The starting design was an antibody Fv against a response regulatory domain-containing protein from the PVC group of bacteria.

Target: MNEKILIIDDDIDVIEATKVVLGTKGYQVFSAVNKQEGFERVEGVVPDLIIMDVMMERMNDGIDLTRKLKQDSRYQRIPILMLTAVGQVTGFKFHVGEDDNFWLPVDDYCTKPLSLEVLLSKVEKLLHSAGKK

Starting design: VH: DVQLQESGPSLVKPSQTLSLTCSVTGDPRLVDYLSWIRKFPGNRLEYMGYVSYSGKTNYNPSLKSRISITRDTSKNQYYLDLNSVTTEDTATYYCANLPLFYWGQGTLVTVSA VL: DIVLTQSPATLSVTPGNSVSLSCRASQSVKDYLHWYQQKSHESPRLLIKAASYRASGIPSRFSGSGSGTDFTLSINSVETEDFGMYFCQQGYDYPLTFGGGTKLEIK

The predicted pose of the binder on its target:
């Protein structure tokens, strides 16, 4: 498997743990620590999946970048797995599916604190679904 | 589901430290970031700052080094300390999550000699 | 700091009529603009999040519109329970800031 995964998260420990787990499955793993670097890496790598933290340097950085990518015809099909707190999920309406009444269209989410097993399972599911499209 | 409740003294003398507690009941995971907001007489609202689940803080520059927001994870409690208060710090104080969708009931603190 | 200017400061309305409340930001806040209602002796109640999305349990007579710097809260067919203060708040950048409020009162 040659799938490229980009992790955008300002928590170095999350990045390194995720790289180890995904690397054992043969994925090529790239990282960025803020919104600016995140977008530059999307452009340079064109990943097959993005793991996106909601809050980085600014309150809305993950949300802003997700919206920017989903509005860009070059990148809008790249699946985004959002890392979020439970309160953010219940306070924001995350879109999983075709319902247009949600504020943020994401492909799936993982709640913090992360289970790396759950993360890996969701990554595999999203990559499989994107491969069929 | 989460409930937030402020508690502390209703009267503080000038130059003292105002200390308040926000108690979180229900699902504490719904409050990753806890903010304090105050409402002055005349209906002006001011965002004071937050503390995150990891202990990181962000404070309104208008409060500079007077403010401290802390947490005790074992008690699901969050604390506001505001040093060197004056009568201009008289306000109703609220705790809320970030992005401010869930608010406590508020507690009025009067600063008076 | 991002300044939010609400107008009018007071709006008198007969129940059953419709009103619009204005919030203008000193710079673009994209759609990170939220609306709250606050009645006497109560905490703020979230009405509209992200400019146009009604919060859970908010009646459909409330709606929000706008983006960037100009935002509107509309209340169709005002009911007696709607009287009170209305605040806008930007969630775009720290420090978070609030508008000065609009008082909605019975005419």
């Amino acid at each position: 498997m040659n799938e490229k995964i980009l992790i955008i998260d300002d928590d170095i420990d999350v990045i390194e743990a995720t790289k180890v787990v995904l690397g054992t499955k043969g994925y090529q793993v790239f990282s960025a620590v803020n919104k600016q670097e995140g977008f530059e890496r999307v452009e340079g790598v064109v990943p097959d999946l993005i793991i996106m933290d909601v809050m980085m340097e600014r309150m809305n950085d993950g949300i802003d970048l997700t919206r920017k990518l989903k509005q860009d015809s070059r990148y809008q099909r790249i699946p985004i797995l959002m890392l979020t707190a439970v309160g953010q999920v219940t306070g924001f309406k995350f879109h999983v599916g075709e319902d247009d009444n949600f504020w943020l269209p994401v492909d799936d989410y993982c709640t913090k604190p992360l289970s790396l097993e759950v993360l890996l399972s969701k990554v595999e599911k999203l990559l499989h679904s994107a491969g069929k499209k | 589901d989460v409930q937030l409740q402020e508690s502390g003294p209703s009267l503080v003398k000038p130059s003292q430290t105002l200390s308040l507690t926000c108690s979180v009941t229900g699902d504490p995971r719904l409050v990753d970031y806890l903010s304090w907001i105050r409402k002055f007489p005349g209906n002006r609202l001011e965002y004071m700052g937050y503390v995150s689940y990891s202990g990181k803080t962000n404070y309104n520059p208008s409060l500079k080094s007077r403010i401290s927001i802390t947490r005790d994870t074992s008690k699901n409690q969050y604390y506001l300390d505001l040093n060197s208060v004056t009568t201009e710090d008289t306000a109703t104080y609220y705790c809320a999550n970030l992005p401010l969708f869930y608010w406590g009931q508020g507690t009025l603190v009067t600063v008076s000699a | 700091d991002i300044v939010l200017t609400q107008s009018p400061a007071t709006l008198s309305v007969t129940p059953g009529n419709s009103v619009s409340l204005s919030c203008r930001a000193s710079q673009s806040v994209k759609d990170y603009l939220h609306w709250y209602q606050q009645k006497s002796h109560e905490s703020p109640r979230l009405l509209i999040k992200a400019a146009s999305y009604r919060a859970s349990g908010i009646p459909s007579r409330f709606s929000g519109s706008g983006s960037g710097t100009d935002f509107t809260l509309s209340i169709n067919s005002v009911e007696t329970e709607d009287f009170g203060m209305y605040f806008c708040q930007q969630g775009y950048d720290y420090p978070l800031t609030f508008g000065g409020g609009t008082k909605l009162e019975i005419k």

Binder residues are marked HC (heavy chain) or LC (light chain), and unmarked residues are the target's. Numbering is sequential along each chain and follows no antibody scheme. All structures and outcomes came from computation, and none was confirmed by experiment.

The light chain sat against a target helix, where LC K30 and LC D31 formed salt bridges with D64 and R67. LC Y32 lay against N60, I63, D64 and W103 and hydrogen-bonded to D64, while LC A50 and LC Y53 also covered W103. LC CDR3 followed the loop from R58 to N60. The heavy chain made mostly nonpolar contacts, reaching M55, A85 and V86 with CDR1, and M55, M59, G91 and F92 with CDR3.

## Mutant 1: LC L96R

LC L96R sent computed binding sharply down, and the start remained the working design. The leucine, in CDR3, had only grazed M59. With arginine, no reliable pose emerged, so there were no new contacts to read. A charged group may have been hard to accommodate beside the nonpolar methionine.

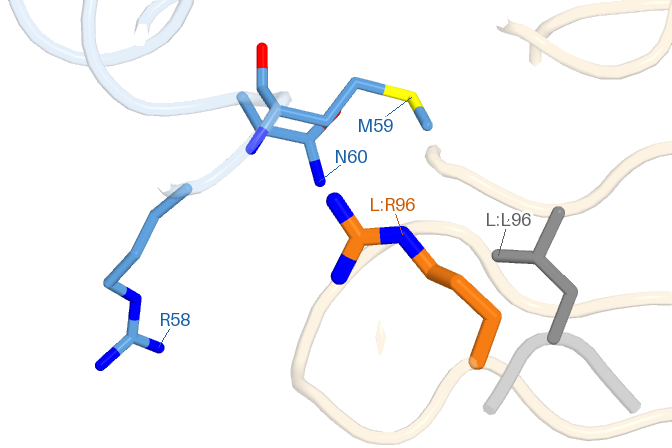
LC L96R is shown near R58, M59 and N60, with the old side chain gray, the new one orange and target residues blue. These views use one predicted model apiece and draw its polar contacts as dashes; the text goes by what most predictions agree on, which may be fewer bonds.

## Mutant 2: LC G91N + Y92E

The predicted effect of LC G91N + Y92E was positive, and this became the working design. LC N91 kept the glycine's backbone hydrogen bond to N60 and added a side chain against M59. LC Y92 had hardly reached N60, and the glutamate replacing it sat near D64, a like charge. Nearby, LC Y53 gained a hydrogen bond to the F102 backbone. The added packing on M59 seemed the likelier benefit, though neither swap was tried alone.

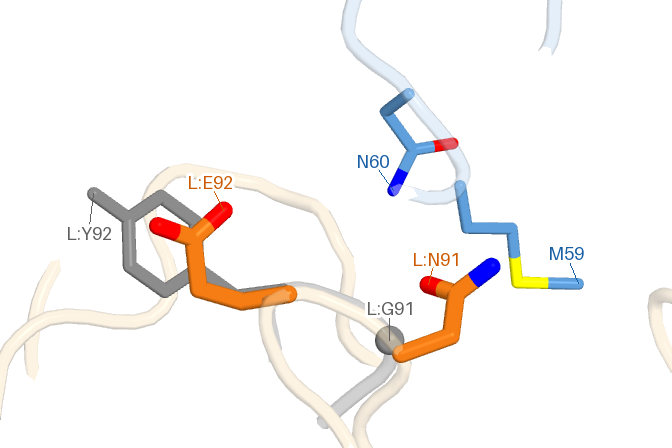
LC G91N + Y92E is shown with M59 and N60.

## Mutant 3: HC P99Y

HC P99Y was predicted to weaken binding and was set aside. The CDR3 proline had rested on F92, whereas the tyrosine reached V54, M55 and M59, and the pose shifted. HC R29 and HC L30 came off V86, and HC L98 left M59. In this setting, the larger ring apparently found room at its neighbors' expense.

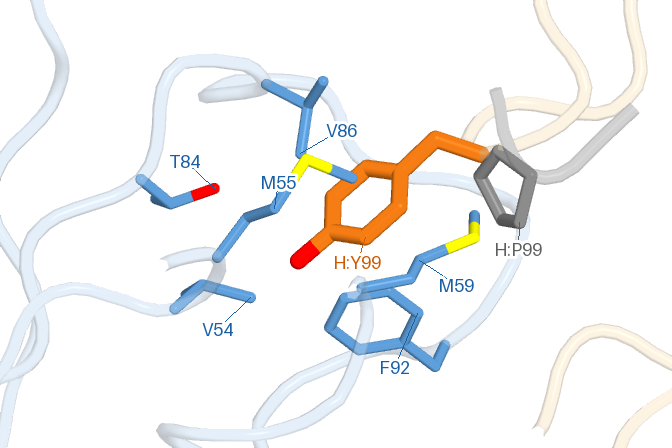
HC P99Y is shown with V54, M55, M59, T84, V86 and F92.

## Mutant 4: LC D31S + L96W

LC D31S + L96W was computed to be strongly unfavorable and was dropped. Serine, neutral and short, gave up the aspartate's salt bridge to R67 and found no lasting partner. Tryptophan lay against M59, as the leucine now did. HC R29, HC F101 and HC Y102 also lost their holds on V86, G91 and T90. The missing charge pair, the added bulk or both could have been responsible.

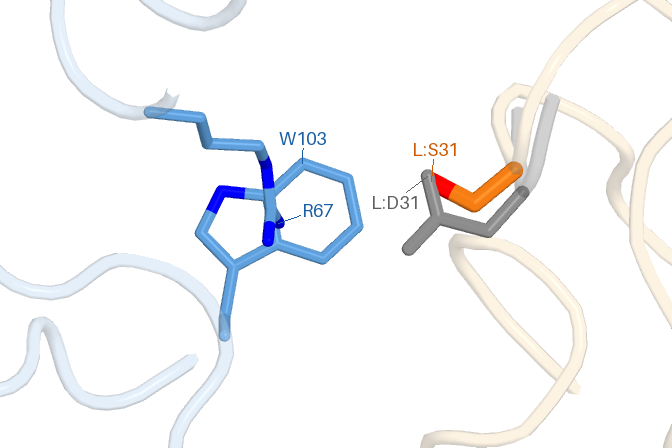
LC D31S is shown with R67 and W103.

## Mutant 5: LC Y32T + E92S

LC Y32T + E92S was less likely to bind, by the model, and was not kept. The tyrosine had spanned N60, I63, D64 and W103 while hydrogen-bonding to D64. The binder now took a different pose, with the threonine touching and hydrogen-bonding to K19. LC S92 removed the like charge near D64 but made no stable contact. Losing the ring probably unseated the binder, although the swaps were not separated.

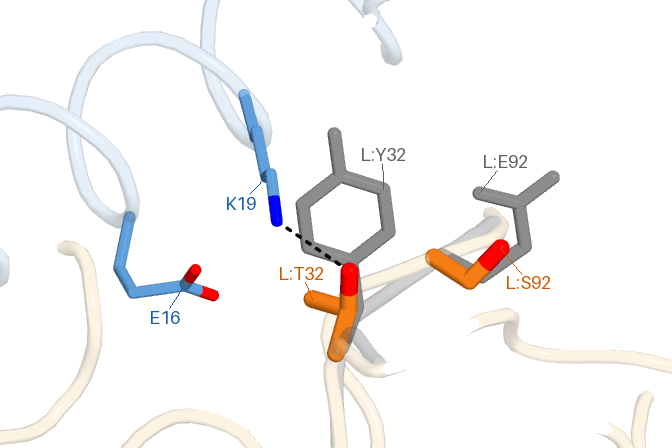
LC Y32T + E92S is shown with E16 and K19, with the old binder laid onto the new pose.

## Mutant 6: LC Y94F

LC Y94F left computed binding about level, so the working design stood. The CDR3 tyrosine had leaned on R58 and M59, while phenylalanine, which lacks its hydroxyl, held no consistent contact. That packing seemed to contribute little here.

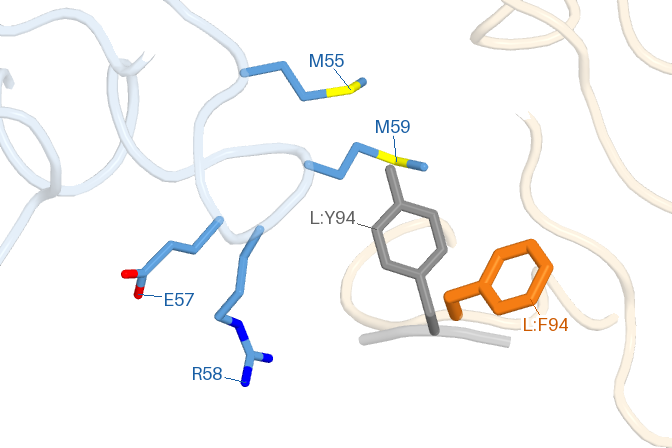
LC Y94F is shown with M55, E57, R58 and M59.

## Mutant 7: HC R29E

HC R29E made little predicted difference and was not adopted. The CDR1 arginine had rested against V86, which the glutamate only brushed. With no salt bridge at stake, the position appeared indifferent to the reversal of charge.

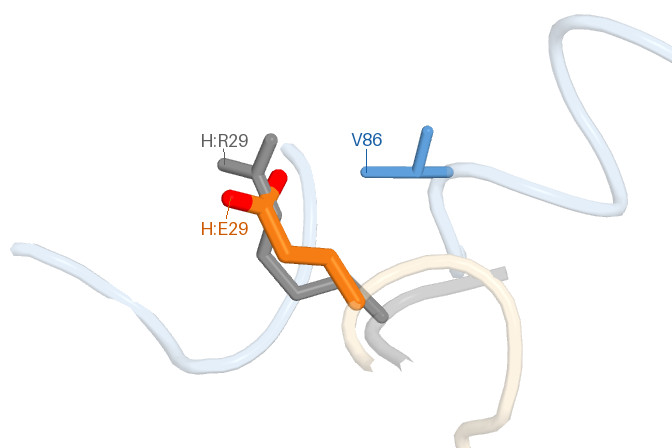
HC R29E is shown with V86.

## Mutant 8: HC L30A + HC L100G + LC Y53L

Computed binding went up with HC L30A + HC L100G + LC Y53L, and all were carried forward. HC A30 traded the leucine's packing on V86 for a backbone-to-backbone hydrogen bond with G87. HC position 100 had no persistent target contact before or after, though glycine may have freed CDR3 to adjust.

In LC CDR2, leucine gave up the tyrosine's packing and hydrogen bond at F102 and settled against F92 and W103, a good chemical match for a nonpolar side chain. HC R29 left V86 and HC L98 left M59. The gain could not be assigned to any one swap.

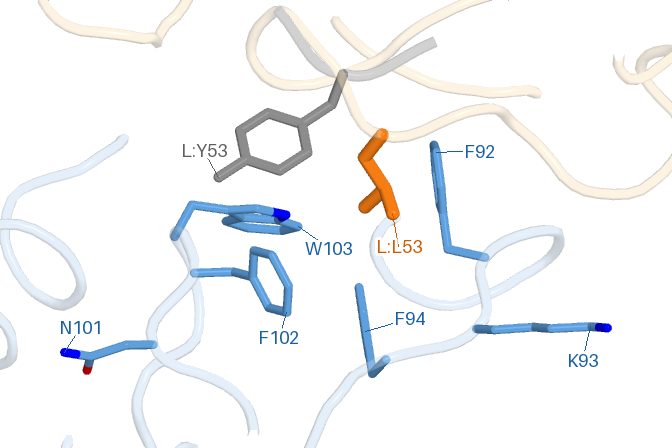
LC Y53L is shown with F92, K93, F94, N101, F102 and W103.

## Mutant 9: HC P99Y

HC P99Y, made on the new working design, was predicted to strengthen binding and was kept. The proline's contact had by now become a backbone hydrogen bond to Q88. Tyrosine instead packed across M59, A85, G87 and Q88, linking the methionine loop to a short helical stretch. HC L98 regained M59, while HC F101 lost F92.

The same swap had been unfavorable in mutant 3, so its value depended on the swaps from mutant 8. The smaller side chains at HC positions 30 and 100 may have let the ring settle differently.

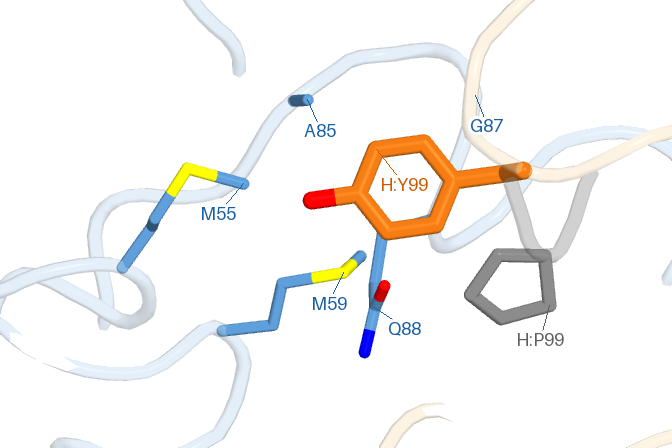
HC P99Y is shown with M55, M59, A85, G87 and Q88.

## Mutant 10: HC L98V + HC Y99T + LC L53W

The predicted effect of HC L98V + HC Y99T + LC L53W was negative, leaving the working design unchanged. HC V98 still reached M59. HC T99 touched Q88 and hydrogen-bonded to the G87 backbone, but no longer covered M59 or A85. LC W53 kept W103 and exchanged F92 for K93, N101 and F102, while LC K49, in the framework, lost its bond to the Q88 backbone. The new contacts apparently did not repay the lost ones.

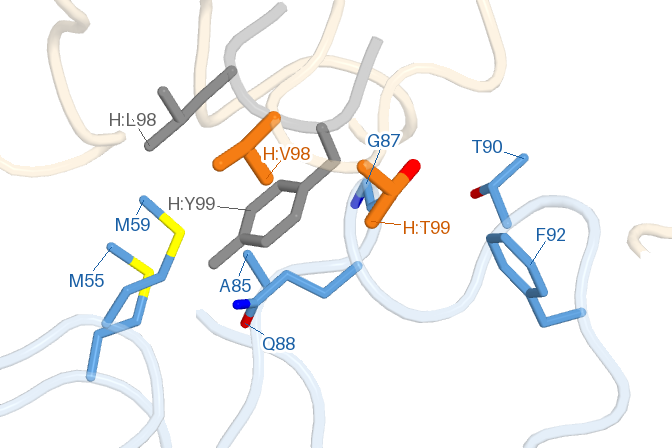
HC L98V + Y99T is shown with M55, M59, A85, G87, Q88, T90 and F92.

## Mutant 11: HC Y50F

HC Y50F was computed to be roughly neutral and was not retained. The CDR2 tyrosine had skimmed M55, and phenylalanine packed against it more fully. An aromatic ring suits methionine, but the closer contact brought no clear predicted gain.

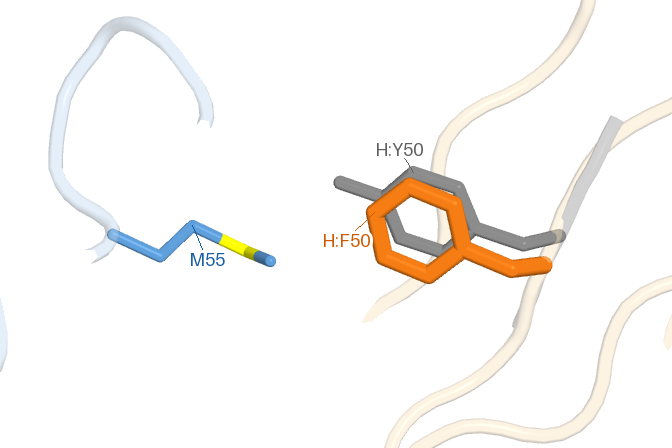
HC Y50F is shown with M55.

## Mutant 12: HC R29T + HC Y50F + LC Y94F

Computed binding held about steady with HC R29T + HC Y50F + LC Y94F, and the working design stayed. HC T29 touched P113, as the arginine now did, and HC F50 again closed on M55. LC F94 extended the tyrosine's M59 contact to M55 and R58, and LC D93 gained packing on R58. Meanwhile HC Y102 left T90, and LC K49 and LC S56 lost their bonds to the Q88 and G91 backbones. Gains on one side may have offset losses on the other.

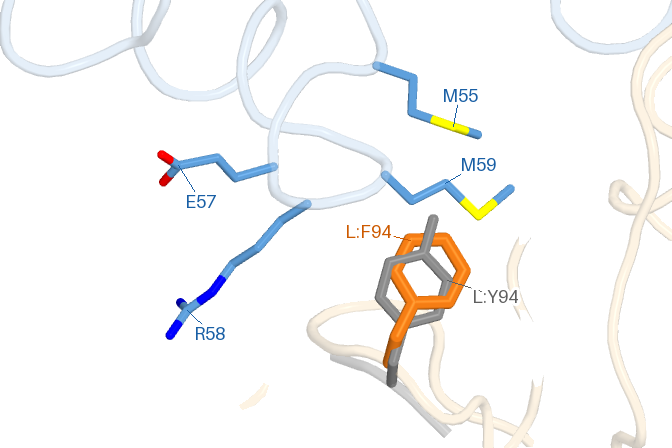
LC Y94F is shown with M55, E57, R58 and M59.

## Mutant 13: HC R29E + Y33F + Y99P

HC R29E + Y33F + Y99P lowered computed binding and was discarded. HC E29 only skimmed V86 and P113, where arginine had packed on P113. HC F33 kept M55 but lost A85, and the restored proline retained none of the tyrosine's contacts. HC L98 left M59, LC A55 left F92 and LC N91 lost a hydrogen bond to N60, though LC Y94 gained one to the M59 backbone. Given mutant 9, removing HC Y99 was the likeliest cause.

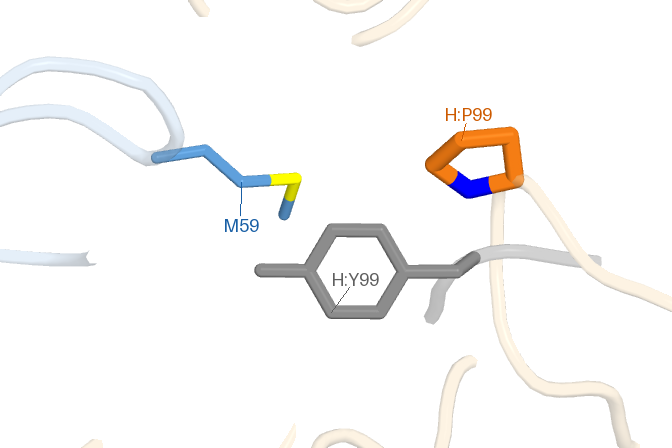
HC Y99P is shown with M59, with the old binder laid onto the new pose.

## Mutant 14: HC R29Y + LC Y32I + LC L53T

HC R29Y + LC Y32I + LC L53T was far less likely to bind, by the model, and was abandoned. No trustworthy pose formed. The original residues had touched P113, the D64 helix and the F92/W103 patch, respectively. Isoleucine could supply neither the broad ring of LC Y32 nor its hydrogen bonds to D64 and R67. That suspicion agreed with mutant 5, but the other swaps may have contributed.

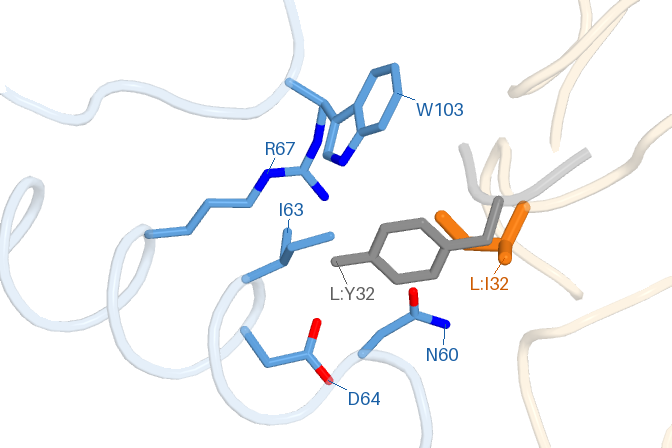
LC Y32I is shown with N60, I63, D64, R67 and W103.

## Mutant 15: LC R54L + Y94F

With LC R54L + Y94F, predicted binding scarcely moved, and neither swap was kept. LC R54 had grazed F92, and leucine stayed just as peripheral near G91 and F92. LC F94 added R58 to the tyrosine's M59 contact. LC D93 also packed on R58, but LC K30 came near that like charge. Again the hydroxyl of LC Y94 appeared dispensable.

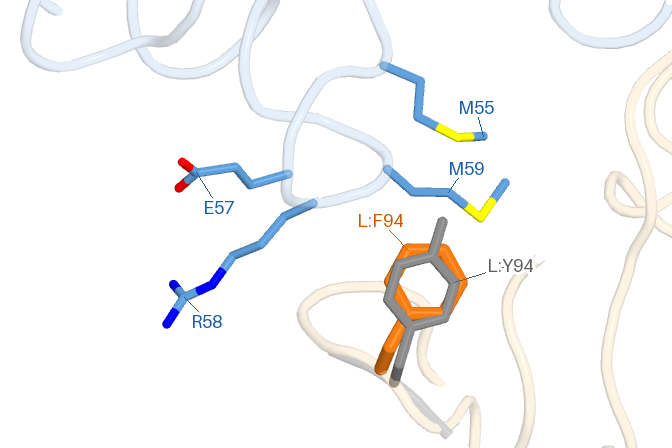
LC Y94F is shown with M55, E57, R58 and M59.

## Mutant 16: HC D32L + HC Y102F + LC R54N

HC D32L + HC Y102F + LC R54N was computed to be unfavorable, and the working design stood. HC L32 kept A85 and reached K112, but lost the aspartate's hydrogen bond to the V86 backbone. HC F102 loosened from T90, and LC N54 lost even the arginine's faint contact. HC Y99, LC K49 and LC A55 let go of G87, Q88 and F92, and LC K30 approached the like-charged K35. Removing polar groups may have loosened the fit from V86 to F92.

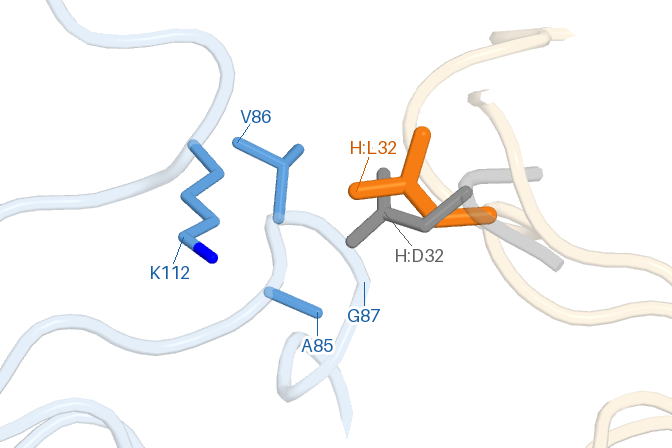
HC D32L is shown with A85, V86, G87 and K112.

## Mutant 17: LC K30S + L53Y

LC K30S + L53Y was predicted to weaken binding greatly and was not taken forward. Serine lost the lysine's salt bridge and packing with D64. The tyrosine returned to F102 and W103, leaving F92. HC Y99, LC K49 and LC A55 again lost G87, Q88 and F92. Earlier working designs had tolerated LC Y53, which suggested that the lost charge pair mattered, but the tyrosine could also have suited this background poorly.

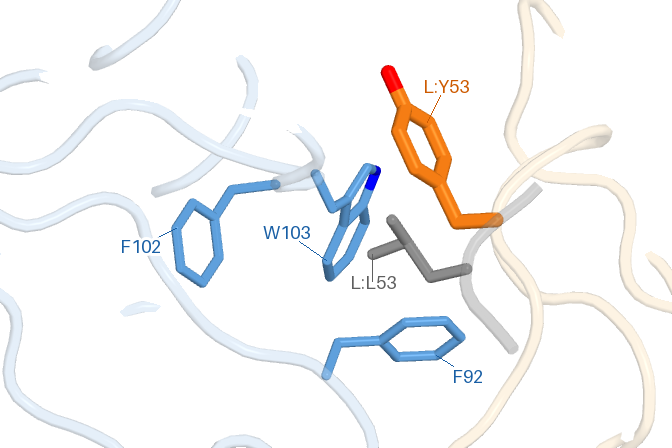
LC L53Y is shown with F92, F102 and W103.

## The resulting design

The best design was mutant 9, carrying HC L30A + L100G + P99Y and LC Y53L + G91N + Y92E. Its computed binding was far above that of the start, and its interface was modelled with confidence.

Final design: VH: DVQLQESGPSLVKPSQTLSLTCSVTGDPRAVDYLSWIRKFPGNRLEYMGYVSYSGKTNYNPSLKSRISITRDTSKNQYYLDLNSVTTEDTATYYCANLYGFYWGQGTLVTVSA VL: DIVLTQSPATLSVTPGNSVSLSCRASQSVKDYLHWYQQKSHESPRLLIKAASLRASGIPSRFSGSGSGTDFTLSINSVETEDFGMYFCQQNEDYPLTFGGGTKLEIK

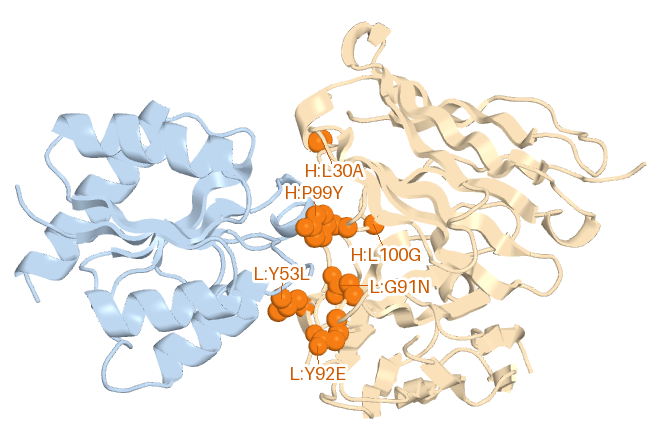
The whole final complex is shown with the target pale blue, the binder pale orange and the side chains that differ from the start as orange spheres.

## What the target wanted

At the D64 helix, the predictions favored complementary charges around an aromatic ring: LC K30 for D64, LC D31 for R67, and LC Y32 packing from N60 to W103 and hydrogen-bonding to the helix. Every mutant that replaced one of these lost predicted binding, though always alongside other swaps.

Around M59, they favored uncharged packing from HC L98, LC N91 and LC L96, with LC N91 also bonding to N60. The acidic LC E92 and LC D93 paired with R58. HC Y99 linked M59 to A85, G87 and Q88, but helped only once HC A30, HC G100 and LC L53 were present. The favored design also placed a medium-sized nonpolar residue, LC L53, on F92 and W103, and offered the V86 and Q88 backbones polar partners in HC D32 and LC K49.

HC positions 29 and 50 and LC positions 54 and 94 accepted some swaps with little predicted effect. The predictions argued against arginine at LC position 96 and, less directly, against shrinking LC Y32 or HC Y99, breaking the salt bridges to the helix, or drawing LC position 53 away from F92.